# Mutating an antibody against a phage head-tail connector protein

The target is a phage gp6-like head-tail connector protein, or possibly one domain of it.

Target sequence: MLDLTRTKSYLQVDFEDDDDFINLLVNASYIYLQNCTGKDFSQINNSLADLFCLALIKECYDNRDLTVAKAGDKLRHVMQSILIQLTYN

Starting antibody Fv: VH: QVQLVQSGAEVKKPGSSVKVSCKASGYNIALHFMNWVRQAPGQGLEWMGEISALLDSAYYNEKFKAKATITADKSTSTAYMELSSLRSEDTAVYYCARLSNNSPDALDYWGQGTTVTVSS VL: DIQMTQSPSSLSASVGDRVTITCRASQDISKYLNWYQQKPGKAPKLLIYYANNLQSGVPSRFSGSGSGTDFTFTISSLQPEDIATYFCQQSKRAPFTFGGGTKVEIK

Structure prediction before any mutation:
């Protein structure tokens, strides 16, 4: 599961003002992934799950929007591919 | 077949910089974290950092954060590491290595290494 | 950061000997430990992942065991081609630190 420091590095955030919000996004992203796949990735180390969650967190943080509907088509297609791999592999 | 091919050996003077490339083939670079690992002469392995080409962003070992800049270009399937303000203690072999993405994670494919020699 | 203490730093053994290398983590890493082989002048090669899983194409004389903080790597019958340095690495939490390495030589 992602920690705050690693997540902030990928968001390119070097201040602390948004730490509570980023932690919320981390937790929400793993819940979202669990709802999509039927598997709990918050208790295991899986780099593809971490990558999916980072992409989701980044979209939500950059846009202040909790949906992937605003993500570009290419990113959405990659995230869908990752979901399929995590669900069936 | 997965392959990581690194740029050739470099001989550099103190105070200069170097940029090492790592060309990936046989897989989608956007689906794996790329790692950089250093090995000083006669020494062990040190993890320097990772990058997601999908997110175009990196995470560094704090020891190397001021020394290294890790980047990637999805369109050419190439990762880069730039070392700045080179000193003699930066003399090492630098490896790129792919993180596997079917749990459990491990560095399953490695580049051949790039020797960087810093001497006056 | 999670420190990895590997022992011994070097060893010499005869062909056919059983070789054992240990690795200790400074905190619980569950089974998130990998073993790599580095032959002279070559890049490291993954042998064992998740403490005890043999990577595809790796000879069965190589094995690993352990969980938590204490891990063991074993070569059941040392072969001449096993002259190398062996490294453990924890994969629980970044930075993904390596042990100091164990140089294995033939007597």
């Amino acid at each position: 599961m992602l920690d705050l420091t690693r997540t902030k590095s990928y968001l390119q955030v070097d201040f602390e003002d948004d730490d509570d919000f980023i932690n919320l996004l981390v937790n929400a992203s793993y819940i979202y992934l669990q709802n999509c796949t039927g598997k709990d990735f918050s208790q295991i180390n899986n780099s593809l799950a971490d990558l999916f969650c980072l992409a989701l967190i980044k979209e939500c943080y950059d846009n202040r929007d909790l949906t992937v509907a605003k993500a570009g088509d290419k990113l959405r297609h990659v995230m869908q591919s990752i979901l399929i791999q995590l669900t069936y592999n | 077949q997965v392959q990581l091919v690194q740029s050739g050996a470099e001989v550099k003077k103190p105070g200069s910089s170097v940029k090492v490339s790592c060309k990936a083939s046989g897989y989608n670079i956007a689906l794996h974290f790329m790692n950089w690992v250093r090995q000083a002469p006669g020494q062990g392995l040190e993890w320097m950092g990772e990058i997601s080409a999908l997110l175009d962003s990196a995470y560094y070992n704090e020891k190397f954060k001021a020394k290294a800049t890790i980047t990637a270009d999805k369109s050419t399937s190439t990762a880069y590491m730039e070392l700045s303000s080179l000193r003699s203690e930066d003399t090492a072999v630098y490896y790129c290595a792919r993180l596997s993405n079917n749990s459990p994670d491990a560095l399953d494919y490695w580049g051949q290494g790039t020797t960087v020699t810093v001497s006056s | 950061d999670i420190q990895m203490t590997q022992s011994p730093s070097s060893l010499s053994a005869s062909v056919g000997d059983r070789v054992t290398i240990t690795c200790r983590a400074s905190q619980d890493i569950s089974k998130y430990l990998n073993w790599y082989q580095q032959k002279p002048g070559k890049a490291p090669k993954l042998l064992i992942y998740y403490a005890n899983n043999l990577q595809s194409g790796v000879p069965s004389r190589f094995s690993g065991s352990g969980s938590g903080t204490d891990f063991t790597f074993t070569i059941s019958s040392l072969q001449p081609e096993d002259i190398a340095t062996y490294f453990c690495q924890q994969s629980k939490r970044a930075p993904f630190t390596f042990g100091g390495g164990t140089k294995v030589e033939i007597k």

The site is mostly helical, taking in Arg6, Ser9 and Tyr10, a hydrophobic patch around Leu51 and Leu54, and Ile82 to Leu86. A polar loop carrying Asn45 and Asn46 leads into Ser47.

Antibody residues carry H: or L: for heavy or light chain and are numbered sequentially along each chain. Target residues have no prefix. Each step mutates the best design so far, called the reference. All structures are computed models, and all binding outcomes are predictions drawn from them.

## Step 1: H:S57G/H:N101G

Built from the starting design, H:S57G/H:N101G is predicted to be the stronger binder and becomes the reference. H:Gly57 gives up serine's hydrogen bonds to the Ser9 and Tyr10 backbone. H:Asn101 packed on Leu48, whereas H:Gly101 hydrogen-bonds through its backbone to Ser47 and Leu48, while H:Ser100 loses its Ser47 bond. Glycine may let the loop settle closer, though neither mutation is tested alone.

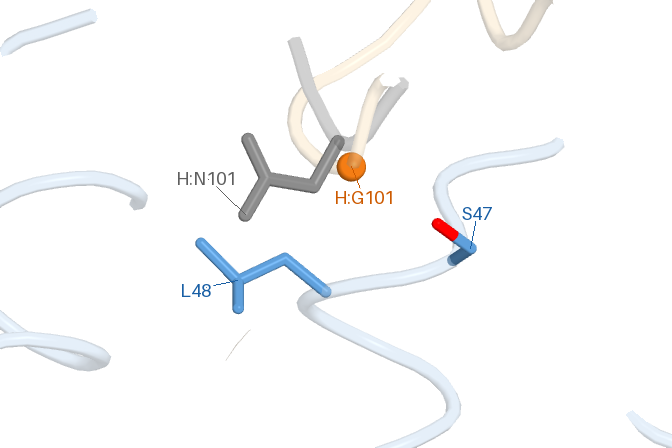
H:N101G beside Ser47 and Leu48, with the old side chain gray, the new one orange and target residues blue. These views use one predicted model apiece and draw its polar contacts as dashes; a bond that most other predictions lack is treated as absent in the text.

## Step 2: H:A58V

Predicted affinity decreases with H:A58V, so the reference stands. Both alanine and valine hydrogen-bond to Ser9 through their backbone, leaving the contacts no help in explaining the drop. A branched side chain may suit this stretch of CDR-H2 poorly.

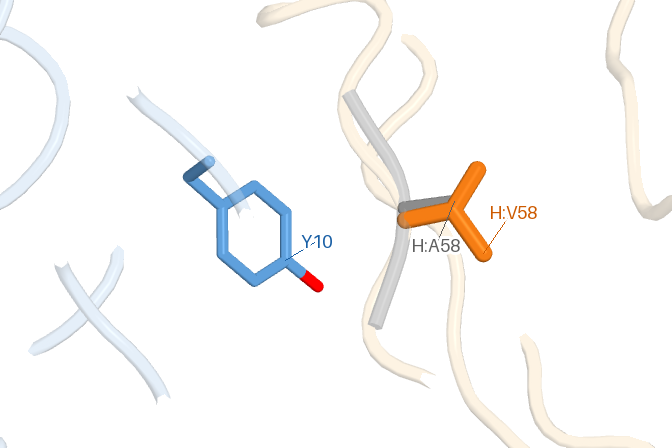
H:A58V near Tyr10.

## Step 3: H:L31R/H:F33Y

The H:L31R/H:F33Y variant is predicted to bind far more weakly and is dropped. In the reference, H:Leu31 rests on Ile82, and H:Phe33 on Tyr10, Ser47, Leu51 and Leu54. The variant cannot be placed reliably on the target. Adding a charge and a hydroxyl against largely hydrophobic surfaces could be responsible.

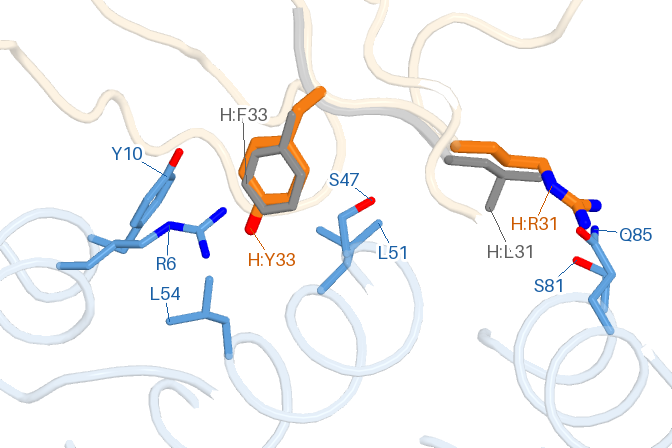
H:L31R/H:F33Y laid onto the reference pose, near Tyr10, Leu51, Leu54 and Gln85.

## Step 4: H:F33P

The modelled consequence of H:F33P is greatly weakened binding, and the reference stays. Proline keeps no lasting contact with the target, and new packing of H:Ser52 on Tyr10 does not compensate. The phenyl ring, bridging Tyr10 and the leucine patch, appears central to the interface.

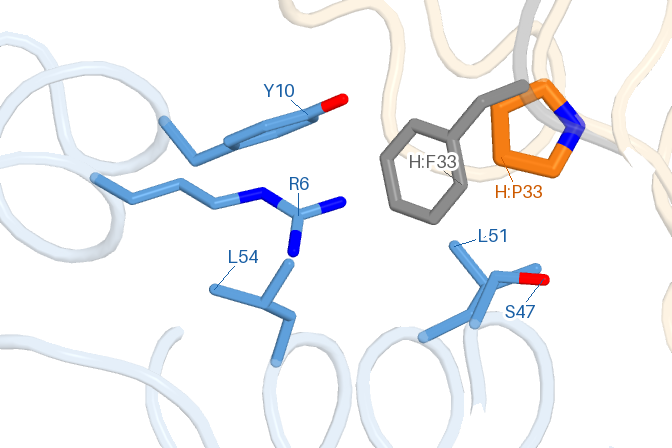
H:F33P with Tyr10, Ser47, Leu51 and Leu54.

## Step 5: H:A58S/L:R93K

Predicted binding after H:A58S/L:R93K is better, making this the new reference. H:Ser58 keeps the backbone bond to Ser9, while L:Lys93 only grazes Asp3 and Asn45, giving up arginine's salt bridge to Asp3. Elsewhere, H:Asn102 gains packing on Leu86, H:Gly101 loses a bond to Ser47, and H:Ser103 eases off Asn46. These shifts do not clearly explain the gain.

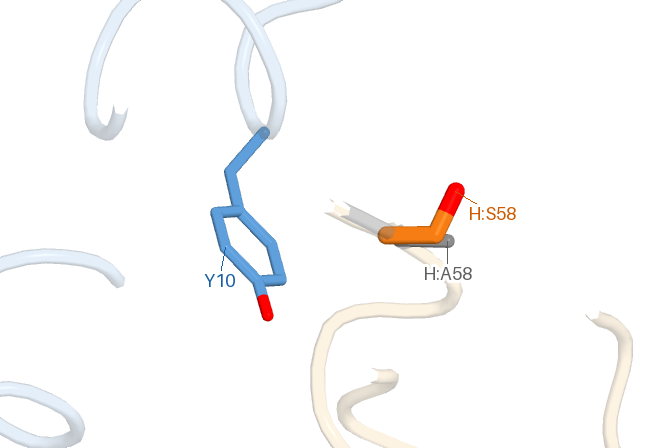
H:A58S near Tyr10.

## Step 6: H:F33Y/H:L54F

With H:F33Y/H:L54F, the modelled complex weakens sharply, and the pair is discarded. H:Tyr33 keeps phenylalanine's other partners but loses the target's Leu54, and H:Phe54 packs on Met79 where leucine met Leu51. H:Asn102 also loses Asn46, Gln85 and Leu86. The larger side chains may shift the antibody off its seat.

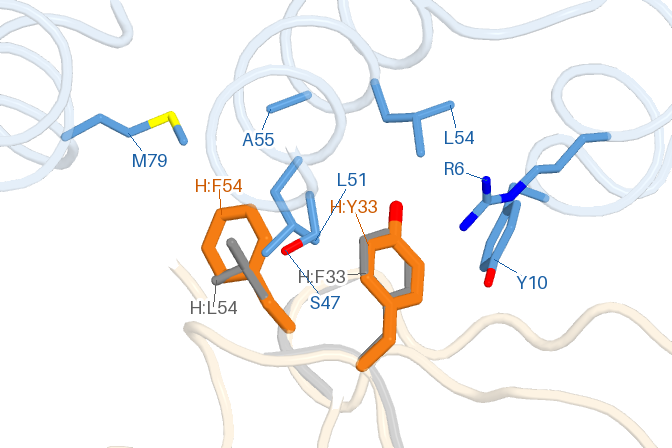
H:F33Y/H:L54F among Tyr10, Leu51, Leu54 and Met79.

## Step 7: H:S103N

The H:S103N variant is computed to be the weaker binder and is set aside. Serine only brushed Asn45 and Asn46, while asparagine packs on Asn46. Its neighbour H:Asn102, however, loses hydrogen bonds to Asn46 and the Gln85 backbone, along with packing on Leu86. The new contact seems to displace more useful ones.

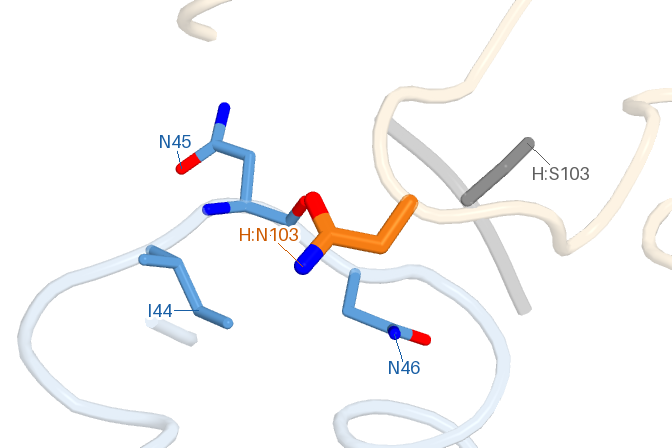
H:S103N beside Ile44, Asn45 and Asn46.

## Step 8: H:G57V/H:G101L

Predicted affinity falls steeply following H:G57V/H:G101L, so both glycines stay. H:Gly57 lies lightly against Tyr10, and H:Gly101 against Asn46, Ser47 and Leu48. The variant yields no trustworthy pose. At least one position may lack room for a bulky side chain or need glycine's backbone freedom.

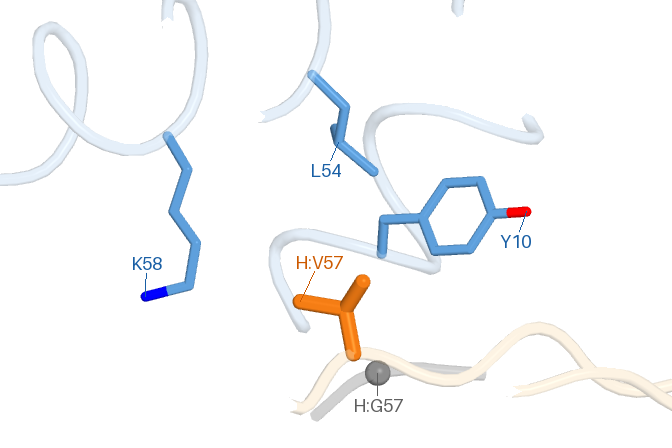
H:G57V with Tyr10, Leu54 and Lys58.

## Step 9: H:E50I/H:S58W

H:E50I/H:S58W is expected to be a much weaker binder and is not kept. H:Glu50 forms a salt bridge with Arg6 and a hydrogen bond to Tyr10, neither of which isoleucine's side chain can make. Tryptophan adds bulk where H:Ser58 bonds to Ser9. With no dependable model of this complex, either could be at fault.

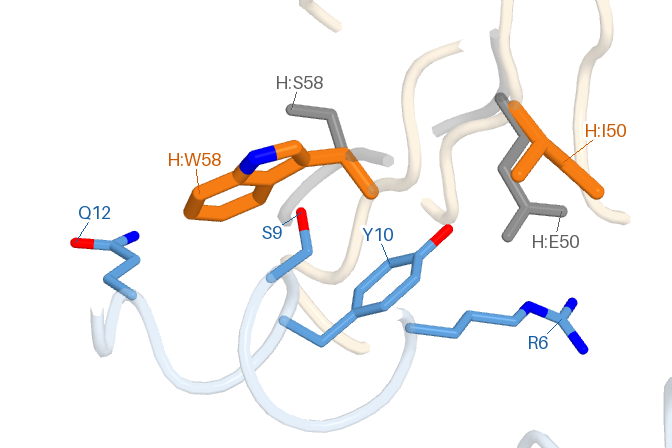
H:E50I/H:S58W laid onto the reference pose, near Arg6, Ser9, Tyr10 and Gln12.

## Step 10: L:A94M

L:A94M brings strengthened binding in the prediction and joins the reference. Alanine made no consistent target contact, but methionine reaches Arg6 and packs on it. Its long, flexible side chain plausibly suits arginine's aliphatic stem, enough to outweigh H:Asp105 losing a hydrogen bond and packing at Ser47.

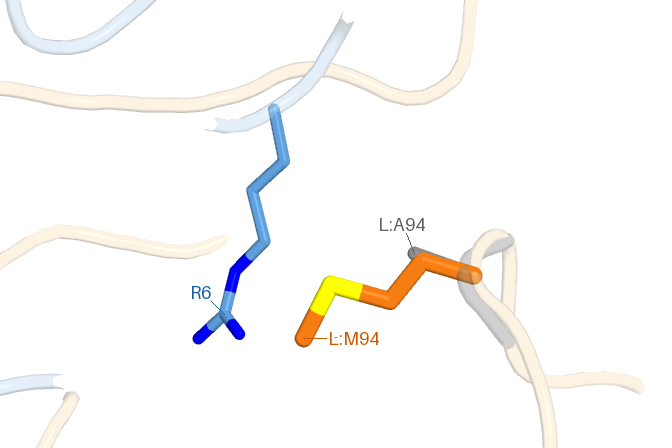
L:A94M beside Arg6.

## Step 11: H:L31I/H:Y59D

Computed binding after H:L31I/H:Y59D is far worse, and the reference holds. H:Ile31 keeps Ile82 but loses Leu48. H:Tyr59 spanned Thr5, Arg6, Ser9 and Tyr10, whereas aspartate loses Thr5 and adds a bond to Ser9. H:Ser58, H:Ser100 and H:Asn102 lose hydrogen bonds, though H:Ser103 and H:Asp105 regain contacts. Reduced hydrophobic coverage is a likely cost.

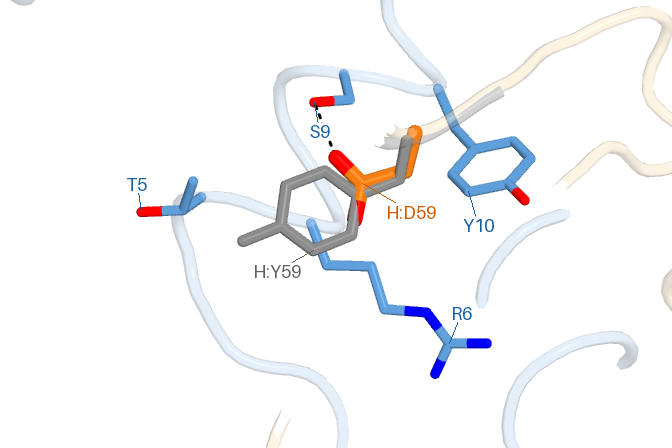
H:Y59D against Thr5, Arg6, Ser9 and Tyr10.

## Step 12: H:G57S/H:S100D

Owing to H:G57S/H:S100D, the predicted complex weakens, so neither is retained. H:Ser57 restores packing on Tyr10 and bonds to the Ser9 and Tyr10 backbone. H:Asp100 keeps serine's backbone bond to Ser47, and H:Leu54 picks up Val78. The added contacts leave the decline unexplained, although a new charge near the interface may be costly.

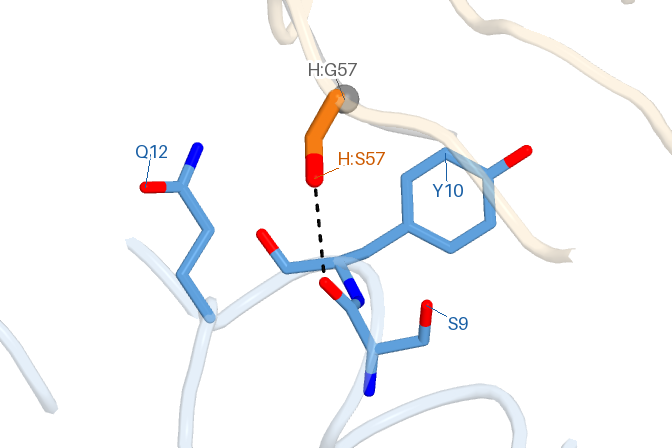
H:G57S beside Ser9, Tyr10 and Gln12.

## Step 13: H:S52R

The H:S52R variant is predicted to be by far the weaker binder and is rejected. Serine sits close to Tyr10 and Leu51 with only slight contact. Arginine leaves the binding pose uncertain, probably because a long, charged side chain cannot fit this hydrophobic space.

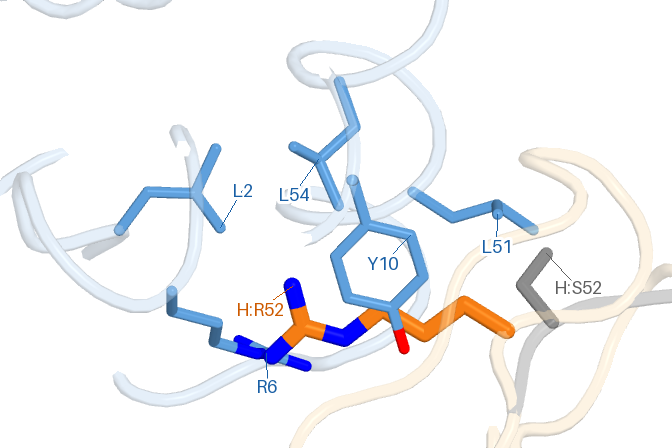
H:S52R laid onto the reference pose, among Arg6, Tyr10, Leu51 and Leu54.

## Step 14: H:D56N/H:D105H

Predicted affinity is roughly maintained with H:D56N/H:D105H, leaving the reference in place. H:Asn56 skims Gln12, just as aspartate did. H:His105 replaces a like-charge approach to Asp50 with a hydrogen bond and packs on Asn45 and Ser47, but loses aspartate's bonds to their backbones. H:Gly101 gains a bond to Ser47 as H:Phe33 loses contact there. The trades appear to cancel.

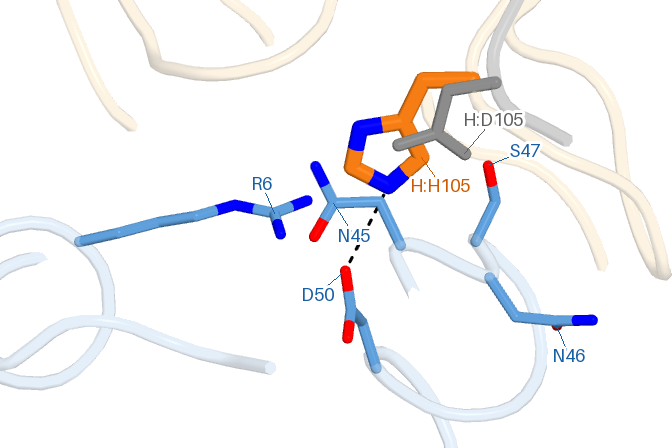
H:D105H with Asn45, Asn46, Ser47 and Asp50.

## Step 15: H:L54R/H:S58T

H:L54R/H:S58T is predicted to bind much more weakly and is not adopted. H:Arg54 keeps leucine's contact with Leu51 and adds Met79, but brings charge onto a hydrophobic surface. H:Thr58 keeps the Ser9 bond, yet is branched like the earlier valine. H:Ser100 loses its Ser47 bond, and H:Asp105 shifts from Asn45 toward Ser47. Either mutation could contribute.

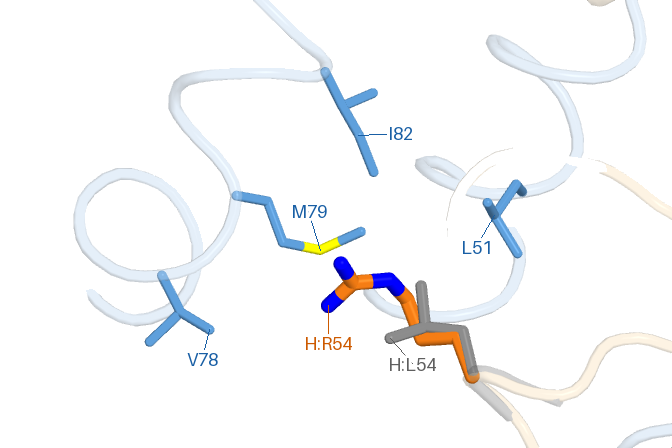
H:L54R with Leu51, Val78, Met79 and Ile82.

## The resulting design

The best design comes from step 10 and carries H:S57G/H:A58S/H:N101G/L:R93K/L:A94M. It is predicted to bind far better than the start, with a confidently modelled interface.

Final sequence: VH: QVQLVQSGAEVKKPGSSVKVSCKASGYNIALHFMNWVRQAPGQGLEWMGEISALLDGSYYNEKFKAKATITADKSTSTAYMELSSLRSEDTAVYYCARLSGNSPDALDYWGQGTTVTVSS VL: DIQMTQSPSSLSASVGDRVTITCRASQDISKYLNWYQQKPGKAPKLLIYYANNLQSGVPSRFSGSGSGTDFTFTISSLQPEDIATYFCQQSKKMPFTFGGGTKVEIK

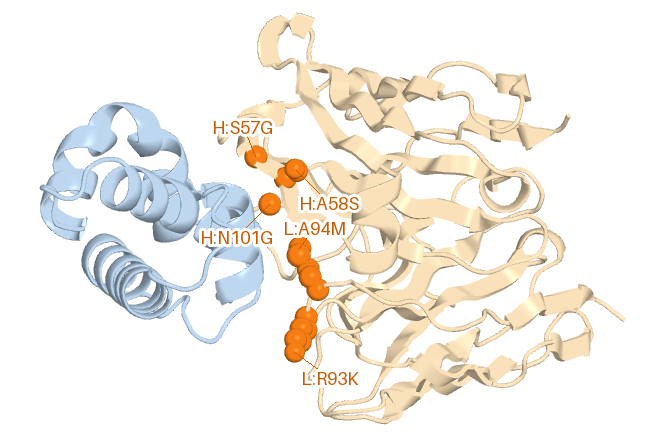
The final complex, with the target pale blue, the antibody pale orange and mutated side chains as orange spheres.

## What this target wants

The predictions favor a hydrophobic centre, with H:Phe33 bridging Tyr10 and the leucine patch, and leucines at H:31, H:54 and H:55 covering the surface around it. Near Arg6 they favor an acid at H:50, an aromatic ring at H:59 and a flexible hydrophobic side chain at L:94. Of these, only H:33 and L:94 are tested alone.

Along the polar loop, the best model relies on hydrogen bonds. L:Tyr32, L:Ser91, L:Lys92 and H:Asp105 hold Asn45, H:Ser100 meets Ser47, and H:Asn102 links Asn46 to Gln85.

Small residues are favored at H:52, H:58 and H:103, and the best design has glycine at H:57 and H:101. The predictions argue against adding bulk at these positions, removing the H:33 ring, or putting charge against the hydrophobic patch.